# Designing a minibinder against an ADF-H domain-containing protein

The target is an ADF-H domain-containing protein from Diptera.

Target sequence: MGDSKICDISDDVRDELRKFRFRKSTKNSALILKINREKQLLVLDELLDDISVRELQESLPGHQPRYVIYTYKMIHDDSRISYPMCFIFYTPRDSQMELQMMYAYTKSALQREINLTRVYEIRELDELTEEWLKEKLK

Starting binder sequence: SEELRRLMLELMRLSRQLSPAEYEDVARAWDELADLVGKEPSSDPTVERLFRKQAERIRERLARHRANQ

A model of the two together, with the target as the first chain:
């Protein structure tokens, strides 16, 4: 619970965030959150297991913002495998202004709750590619 | 702060149902809120930018209204 949030984070979402963050990773996976504008509440949109970056892109709405926590199975040049987890702030330019404002204002409280250092922003779906993500994760 | 959050929510509510007599006052209120959030050292610059864009959009609505009189 932060000083400057516009939406509450439900206890159910807090529990899902903890479970997602501390689960043993073996595959790509995504936790997608959305704001319920009427209730001013951050809620679970989808929890997707075994989902590629392209499939993640296809799962996001074209004209509404979302927060995404994504675990990417990364195979490094030395063949080491890791599962970096990142926070992707998706705010399409043509989404409703009210929604854009609510997501931007709530972002800092959510970042504090998830405590991830890899935070990236996309403004158009076609920016979300595996090439882009691998470059951000280098 | 909690006060900025409450002001933002109230301005969002007012902005949904504006009469033309309210346009400039509400647009100015959005600019003032942008000034306040811009002074917070930890604030995301996107928030200030969006508040100013909202003020701009309201002033554009006022201009269109006056052109149609």
């Amino acid at each position: 619970m932060g000083d400057s949030k516009i939406c509450d984070i439900s206890d159910d979402v807090r529990d899902e965030l903890r479970k997602f963050r501390f689960r043993k990773s073996t595959k790509n996976s995504a936790l997608i959150l959305k704001i319920n504008r009427e209730k001013q509440l951050l809620v679970l949109d989808e929890l997707l297991d075994d989902i590629s970056v392209r499939e993640l892109q296809e799962s996001l709405p074209g004209h509404q913002p979302r927060y995404v926590i994504y675990t990417y199975k990364m195979i490094h040049d030395d063949s080491r495998i890791s599962y970096p987890m990142c926070f992707i702030f998706y705010t399409p330019r043509d989404s409703q202004m009210e929604l854009q404002m609510m997501y931007a204002y709530t972002k800092s409280a959510l970042q504090r709750e998830i405590n991830l250092t890899r935070v990236y922003e996309i403004r158009e779906l076609d920016e979300l590619t595996e090439e882009w993500l691998k470059e951000k994760l280098k | 702060s909690e006060e900025l959050r409450r002001l933002m929510l109230e301005l969002m509510r007012l902005s949904r149902q504006l009469s033309p007599a309210e346009y400039e006052d509400v647009a100015r209120a959005w600019d003032e809120l942008a000034d306040l959030v811009g002074k917070e050292p930890s604030s995301d610059p996107t928030v200030e930018r969006l508040f100013r864009k909202q003020a701009e959009r309201i002033r554009e609505r006022l201009a269109r209204h006056r052109a149609n009189q």

All structures and changes in binding described here are computed predictions, unconfirmed by measurement.

## Helix 1 and the surrounding contacts

Q: How does the binder substitution Met12Leu affect affinity for the target?

A: Predicted affinity falls sharply, so the starting design remains the running best. Met12, in helix 1, rests against the target's Glu98 and Met102, whereas the variant has no reliable bound pose. Branched leucine may fit less readily than flexible methionine among these particular neighbours.

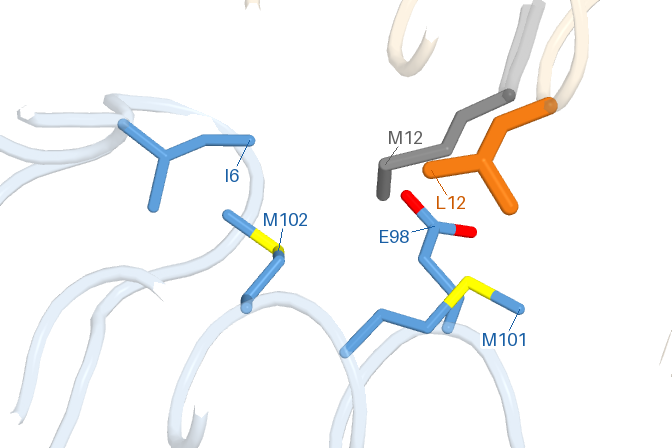
Met12Leu, with the old side chain in gray, the new one in orange, and target residues Ile6, Glu98, Met101 and Met102 in blue. These views use one predicted model apiece and draw its polar contacts as dashes; only those that persist from model to model count as bonds in the text.

Q: How would you characterise the effect of Ser1Phe/Gln54Leu/Arg57Lys?

A: Very unfavourable: modelled binding suffers. In the running best, Ser1's backbone hydrogen-bonds to target Ser4, while in helix 3 Gln54 grazes target Met97 and Met101, and Arg57 lies against Met97. The variant cannot be placed with confidence, and no single substitution can be blamed.

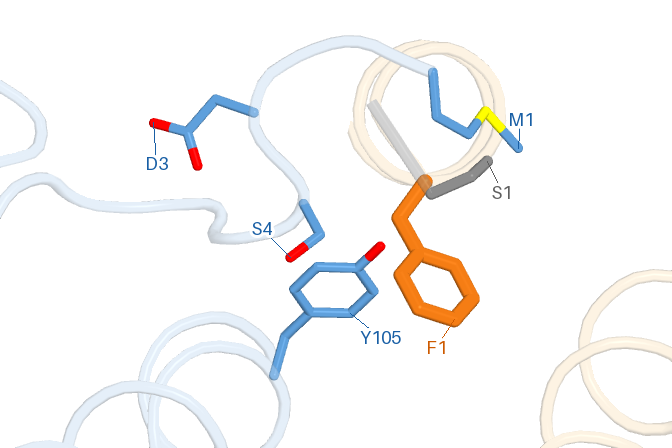
Ser1Phe beside target Met1, Asp3, Ser4 and Tyr105.

Q: Would Glu40Asn make a stronger or a weaker candidate?

A: Neither; it is predicted to be equivalent and is not kept. The loop residue Glu40 only brushes target Ser4, and asparagine makes no lasting contact, so the charge seems dispensable. Binder Leu4 gains contact with target Tyr105, without evident benefit.

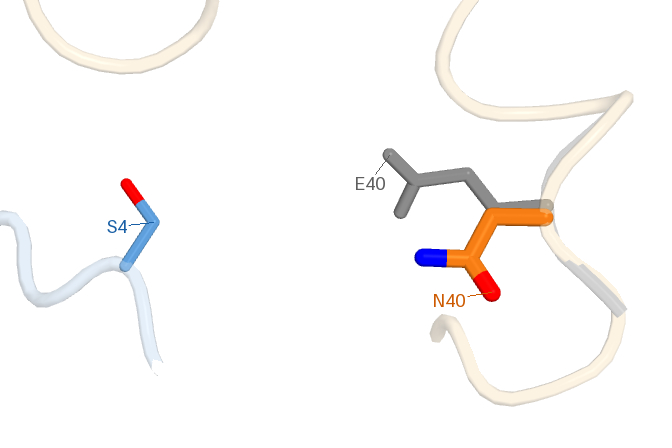
Glu40Asn near target Ser4.

Q: Would swapping the running best for the Met12Asn variant improve our hit?

A: No, it is a large predicted setback. Methionine's packing against target Glu98 and Met102 gives way to an uncertain pose. Short, polar asparagine is probably a poor replacement for that nonpolar contact.

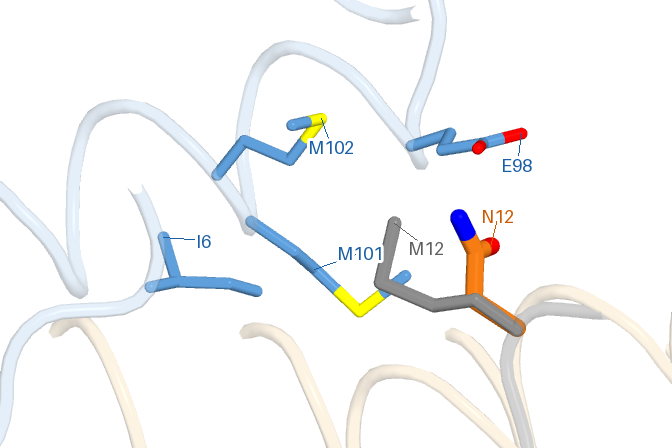
Met12Asn overlaid on the earlier pose, with target Ile6, Glu98, Met101 and Met102.

Q: How does the Leu9Ile variant bind compared with the running best?

A: About equally in the model, so Leu9 stays. This helix 1 leucine touches target Ile6 and Gln40, while isoleucine retains only Gln40. Its contact with Ile6 appears to matter little.

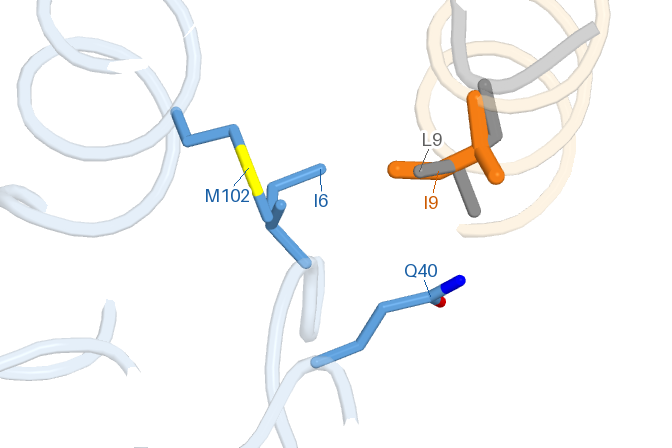
Leu9Ile with target Ile6, Gln40 and Met102.

## The hydrophobic centre

Q: Does the Arg5Tyr/Leu50Thr/Phe51Tyr variant lose affinity?

A: Yes, much of the predicted affinity is lost. Arg5, in helix 1, contacts target Lys5, Ile6 and Tyr105, with hydrogen bonds to Lys5 and Tyr105. In helix 3, Leu50 covers target Met97, Gln100 and Met101, and Phe51 meets Met101 and Tyr105. No dependable pose remains. New hydroxyls may suit this greasy patch poorly, though the three effects cannot be separated.

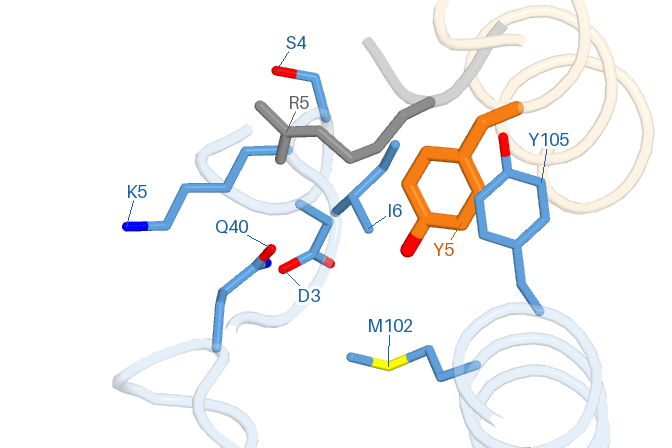
Arg5Tyr among target residues including Ser4, Lys5, Ile6 and Tyr105.

Q: What does Met8Tyr/Arg16Glu/Leu50Ala do to affinity?

A: Computed affinity decreases greatly. In helix 1, Met8 nestles against target Ile6, Met101 and Tyr105, and Arg16 forms a salt bridge with target Glu98. The variant lacks a convincing pose. A buried hydroxyl, repulsion from Glu98 or the loss of Leu50's packing could each contribute.

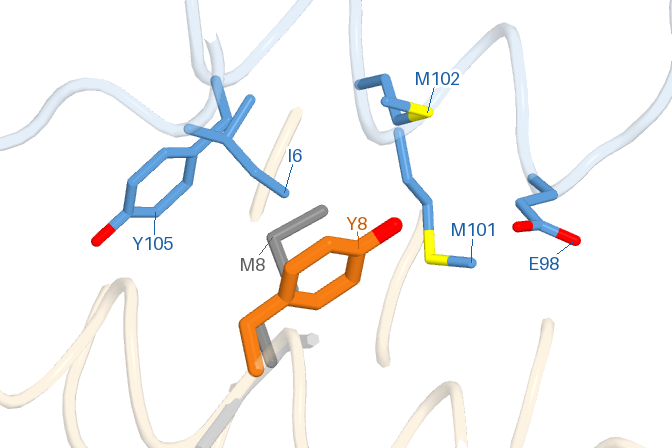
Met8Tyr overlaid on the earlier pose, with target residues including Ile6, Met101 and Tyr105.

Q: How would you characterise the effect of Met8Phe?

A: Favourable: predicted binding improves, and this variant becomes the running best. Phe8 keeps methionine's contacts with target Ile6, Met101 and Tyr105 and also reaches Met102, while binder Gln54 settles against Met101. A rigid, nonpolar ring plausibly fills this site more completely.

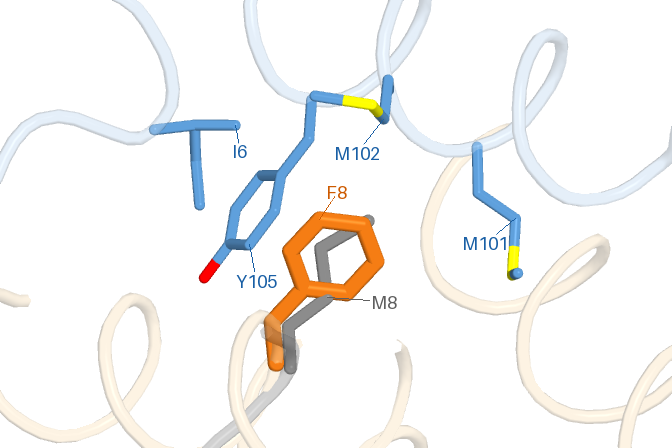
Met8Phe with target Ile6, Met101, Met102 and Tyr105.

Q: Would Arg5Leu/Leu9His/Leu50Trp make a stronger or a weaker candidate?

A: Far weaker, the prediction suggests. Arg5 lies along target Ser4, Lys5, Ile6 and Tyr105, Leu9 meets target Ile6 and Gln40, and Leu50 covers target Met97, Gln100 and Met101. The variant's placement is uncertain. Tryptophan may be too bulky or histidine too polar, but this step isolates neither.

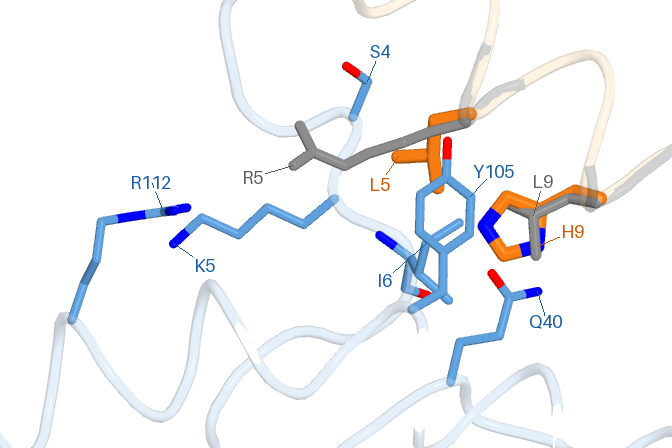
Arg5Leu and Leu9His overlaid on the earlier pose, with target residues including Lys5, Ile6, Gln40 and Tyr105.

## Helix 3 and the periphery

Q: Would adopting Ser15Thr improve our hit?

A: No, it is a lateral change in the model and is set aside. Neither serine nor threonine at this helix 1 position holds a contact with the target, so the added methyl group probably has nothing to engage.

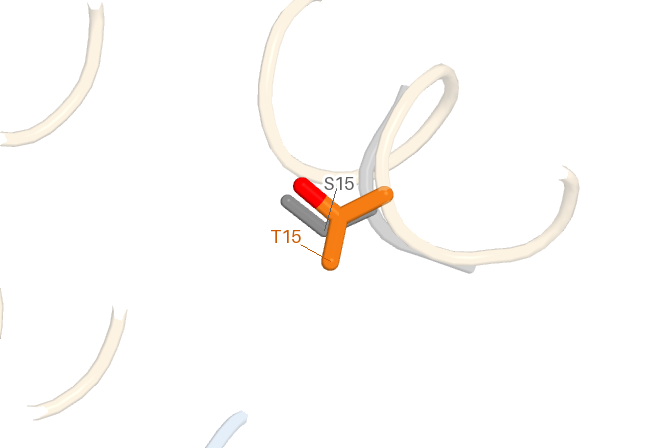
Ser15Thr, with no target residue close enough to draw.

Q: How does the Arg57Ile variant bind compared with the running best?

A: It is predicted to bind more tightly and is carried forward. Both side chains lean on target Met97, but uncharged isoleucine may be the better partner for methionine. Binder Arg49 also ceases to sit near target Arg123, which could ease repulsion.

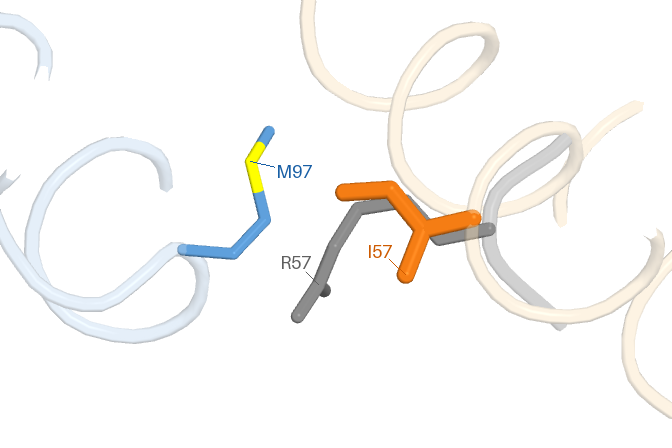
Arg57Ile beside target Met97.

Q: Does the Glu24Asp variant lose affinity?

A: No, predicted affinity is preserved, and Glu24 stays. This helix 2 position keeps its charge and has no stable target contact either way. Contacts from binder Arg5 to target Lys5 and binder Gln54 to target Met97 lapse at no apparent cost.

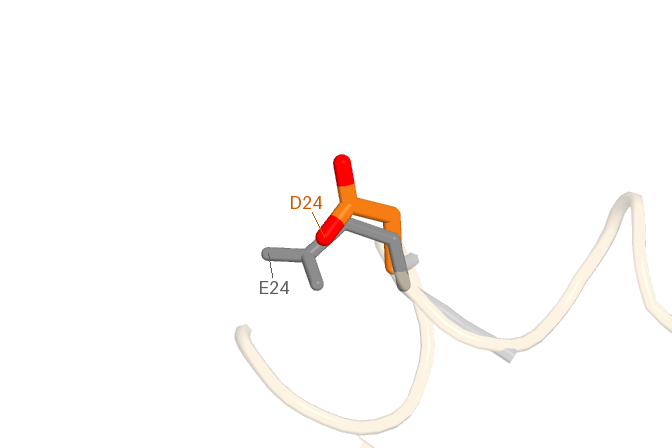
Glu24Asp, with no target residue near enough to show.

Q: What is the effect of Lys53Val on affinity?

A: None is discernible in the prediction, so Lys53 stays. Either residue reaches target Met97 from helix 3, suggesting that the contact needs carbon atoms more than charge. Elsewhere, binder Arg49 again approaches target Arg123, and binder Gln54 leaves Met97.

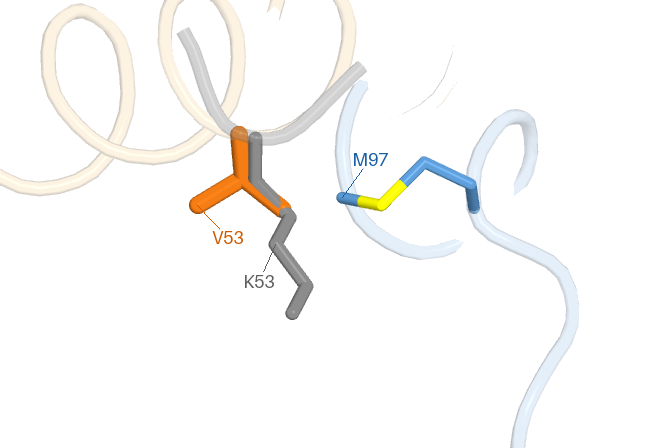
Lys53Val beside target Met97.

## Helix 2 and neighbouring positions

Q: How would you characterise the effect of Met12Leu/Trp30Tyr/Val37Tyr?

A: Favourable: computed binding improves, and all three substitutions enter the running best. Leu12 keeps target Glu98 and Met102 but gives up Met101. In helix 2, Tyr30 touches Met101 as tryptophan does, and Tyr37 packs against target Tyr105, which valine scarcely reaches. The salt bridge from binder Asp44 to target Lys107 disappears.

The added aromatic contact may help, but the credit belongs to the set. Met12Leu alone fares very poorly in the starting design, so its effect seems to depend on its surroundings.

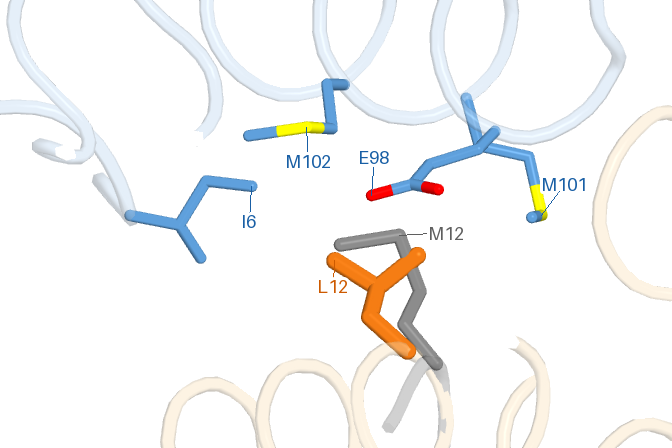
Met12Leu with target Ile6, Glu98, Met101 and Met102.

Q: Would Ser19Thr make a stronger or a weaker candidate?

A: Neither; it seems equivalent in the model and is not retained. This loop position has no persistent target contact before or after, consistent with a neutral result.

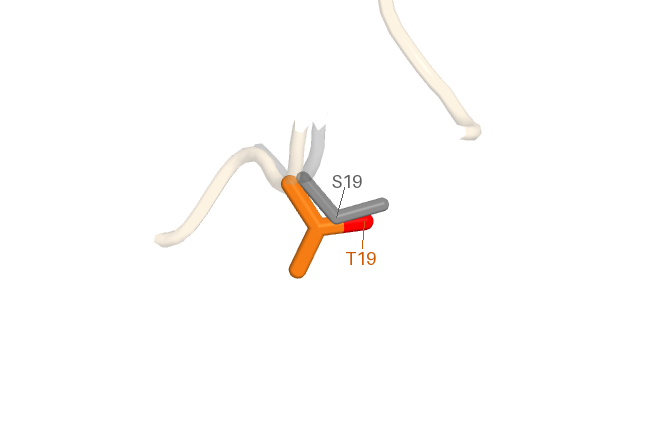
Ser19Thr, with no target residue within drawing range.

## The N-terminal end of helix 1

Q: Would swapping the running best for the Leu4Pro variant improve our hit?

A: No, it is predicted to be a lateral change, and Leu4 stays. Both residues only skim target Tyr105, although the backbone of binder Arg5 gains a hydrogen bond to it. Proline usually disrupts helices but may be tolerated this near the start of one.

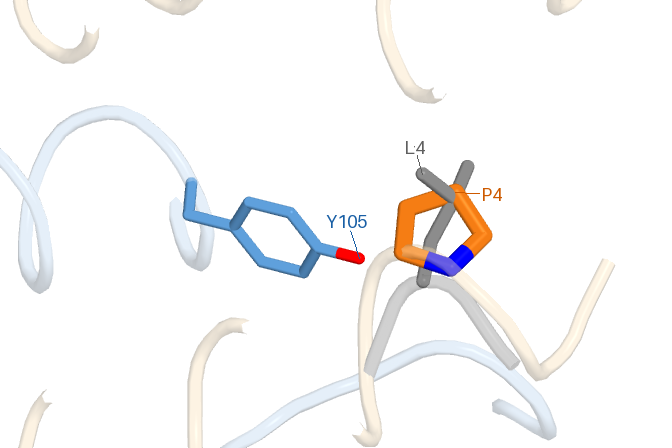
Leu4Pro near target Tyr105.

Q: How does the Arg5Lys variant bind compared with the running best?

A: It is expected to bind about as well, so Arg5 stays. Lysine preserves the packing against target Lys5 and Ile6 and adds a hydrogen bond to the backbone of target Lys5. These long, positive side chains seem interchangeable here.

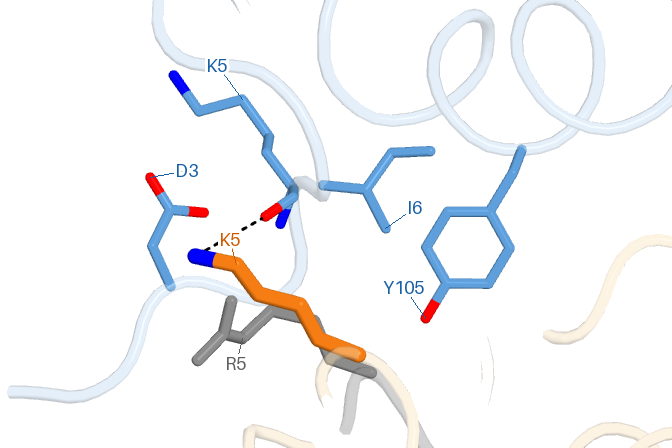
Arg5Lys with target Asp3, Lys5, Ile6 and Tyr105.

Q: Does the Glu2Leu/Arg5Lys/Tyr37Met variant lose affinity?

A: Yes, predicted affinity drops. Binder position 2 hardly reaches target Asp3 either way, and Met37, like tyrosine, touches target Tyr105. The new lysine keeps target Ile6 but trades target Lys5 for packing and a backbone hydrogen bond with Tyr105. Binder Asp44 regains its salt bridge to target Lys107. These contacts do not explain the decline, though Arg5Lys alone is neutral, which points to the other substitutions or the combination.

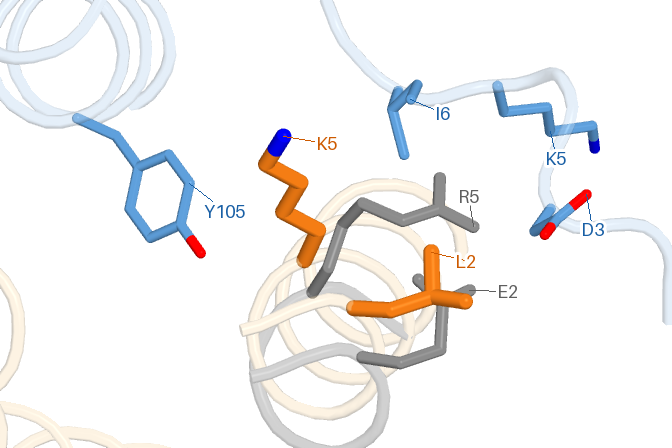
Arg5Lys and Glu2Leu with target Asp3, Lys5, Ile6 and Tyr105.

Q: What does Phe8Tyr do to affinity?

A: Modelled affinity decreases steeply. Phe8 sits among target Ile6, Met101 and Tyr105, while the tyrosine variant yields no trustworthy pose. The only addition is a hydroxyl, which probably crowds the site or is buried without a partner.

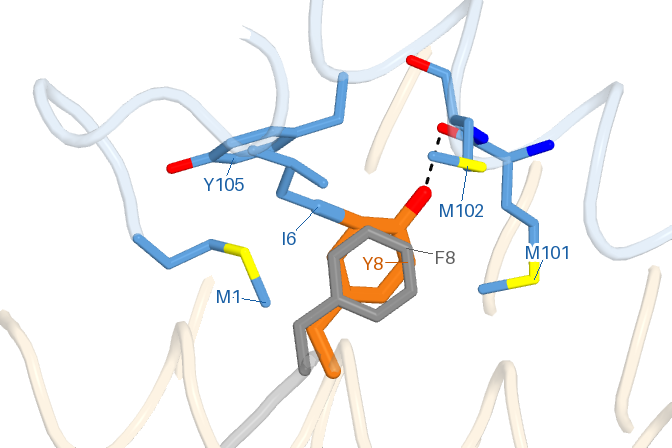
Phe8Tyr with target Met1, Ile6, Met101, Met102 and Tyr105.

## The whole interface

The best design overall carries Met8Phe/Met12Leu/Trp30Tyr/Val37Tyr/Arg57Ile. It is predicted to bind far better than the start, with a confidently modelled interface.

Final binder sequence: SEELRRLFLELLRLSRQLSPAEYEDVARAYDELADLYGKEPSSDPTVERLFRKQAEIIRERLARHRANQ

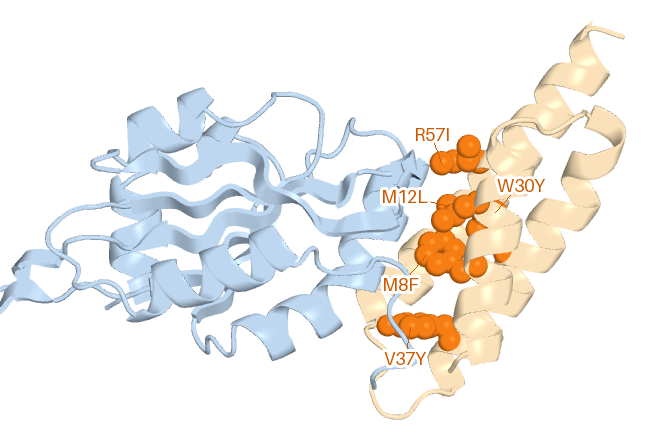
The final complex, with the target in pale blue, the binder in pale orange and side chains that differ from the start as orange spheres.

The predictions favour a largely nonpolar binder face over the target's Ile6, Met97, Met101, Met102 and Tyr105. The clearest preferences on the binder are phenylalanine over methionine or tyrosine at position 8, and isoleucine over arginine at 57. Leu12, Tyr30 and Tyr37 are favoured as a set.

The binder's hydrophobic Leu9, Val47, Leu50 and Phe51 complete the core, and its positive Arg16 pairs with target Glu98, although the evidence for these comes mainly from contacts and combined substitutions. Binder position 5 accepts arginine or lysine, 9 leucine or isoleucine, and 53 lysine or valine.

The predictions argue against a hydroxyl on the ring at position 8, a short polar residue at 12, and Leu12 without the accompanying changes. They show nothing gained from the substitutions tried at peripheral positions 4, 15, 19, 24 and 40.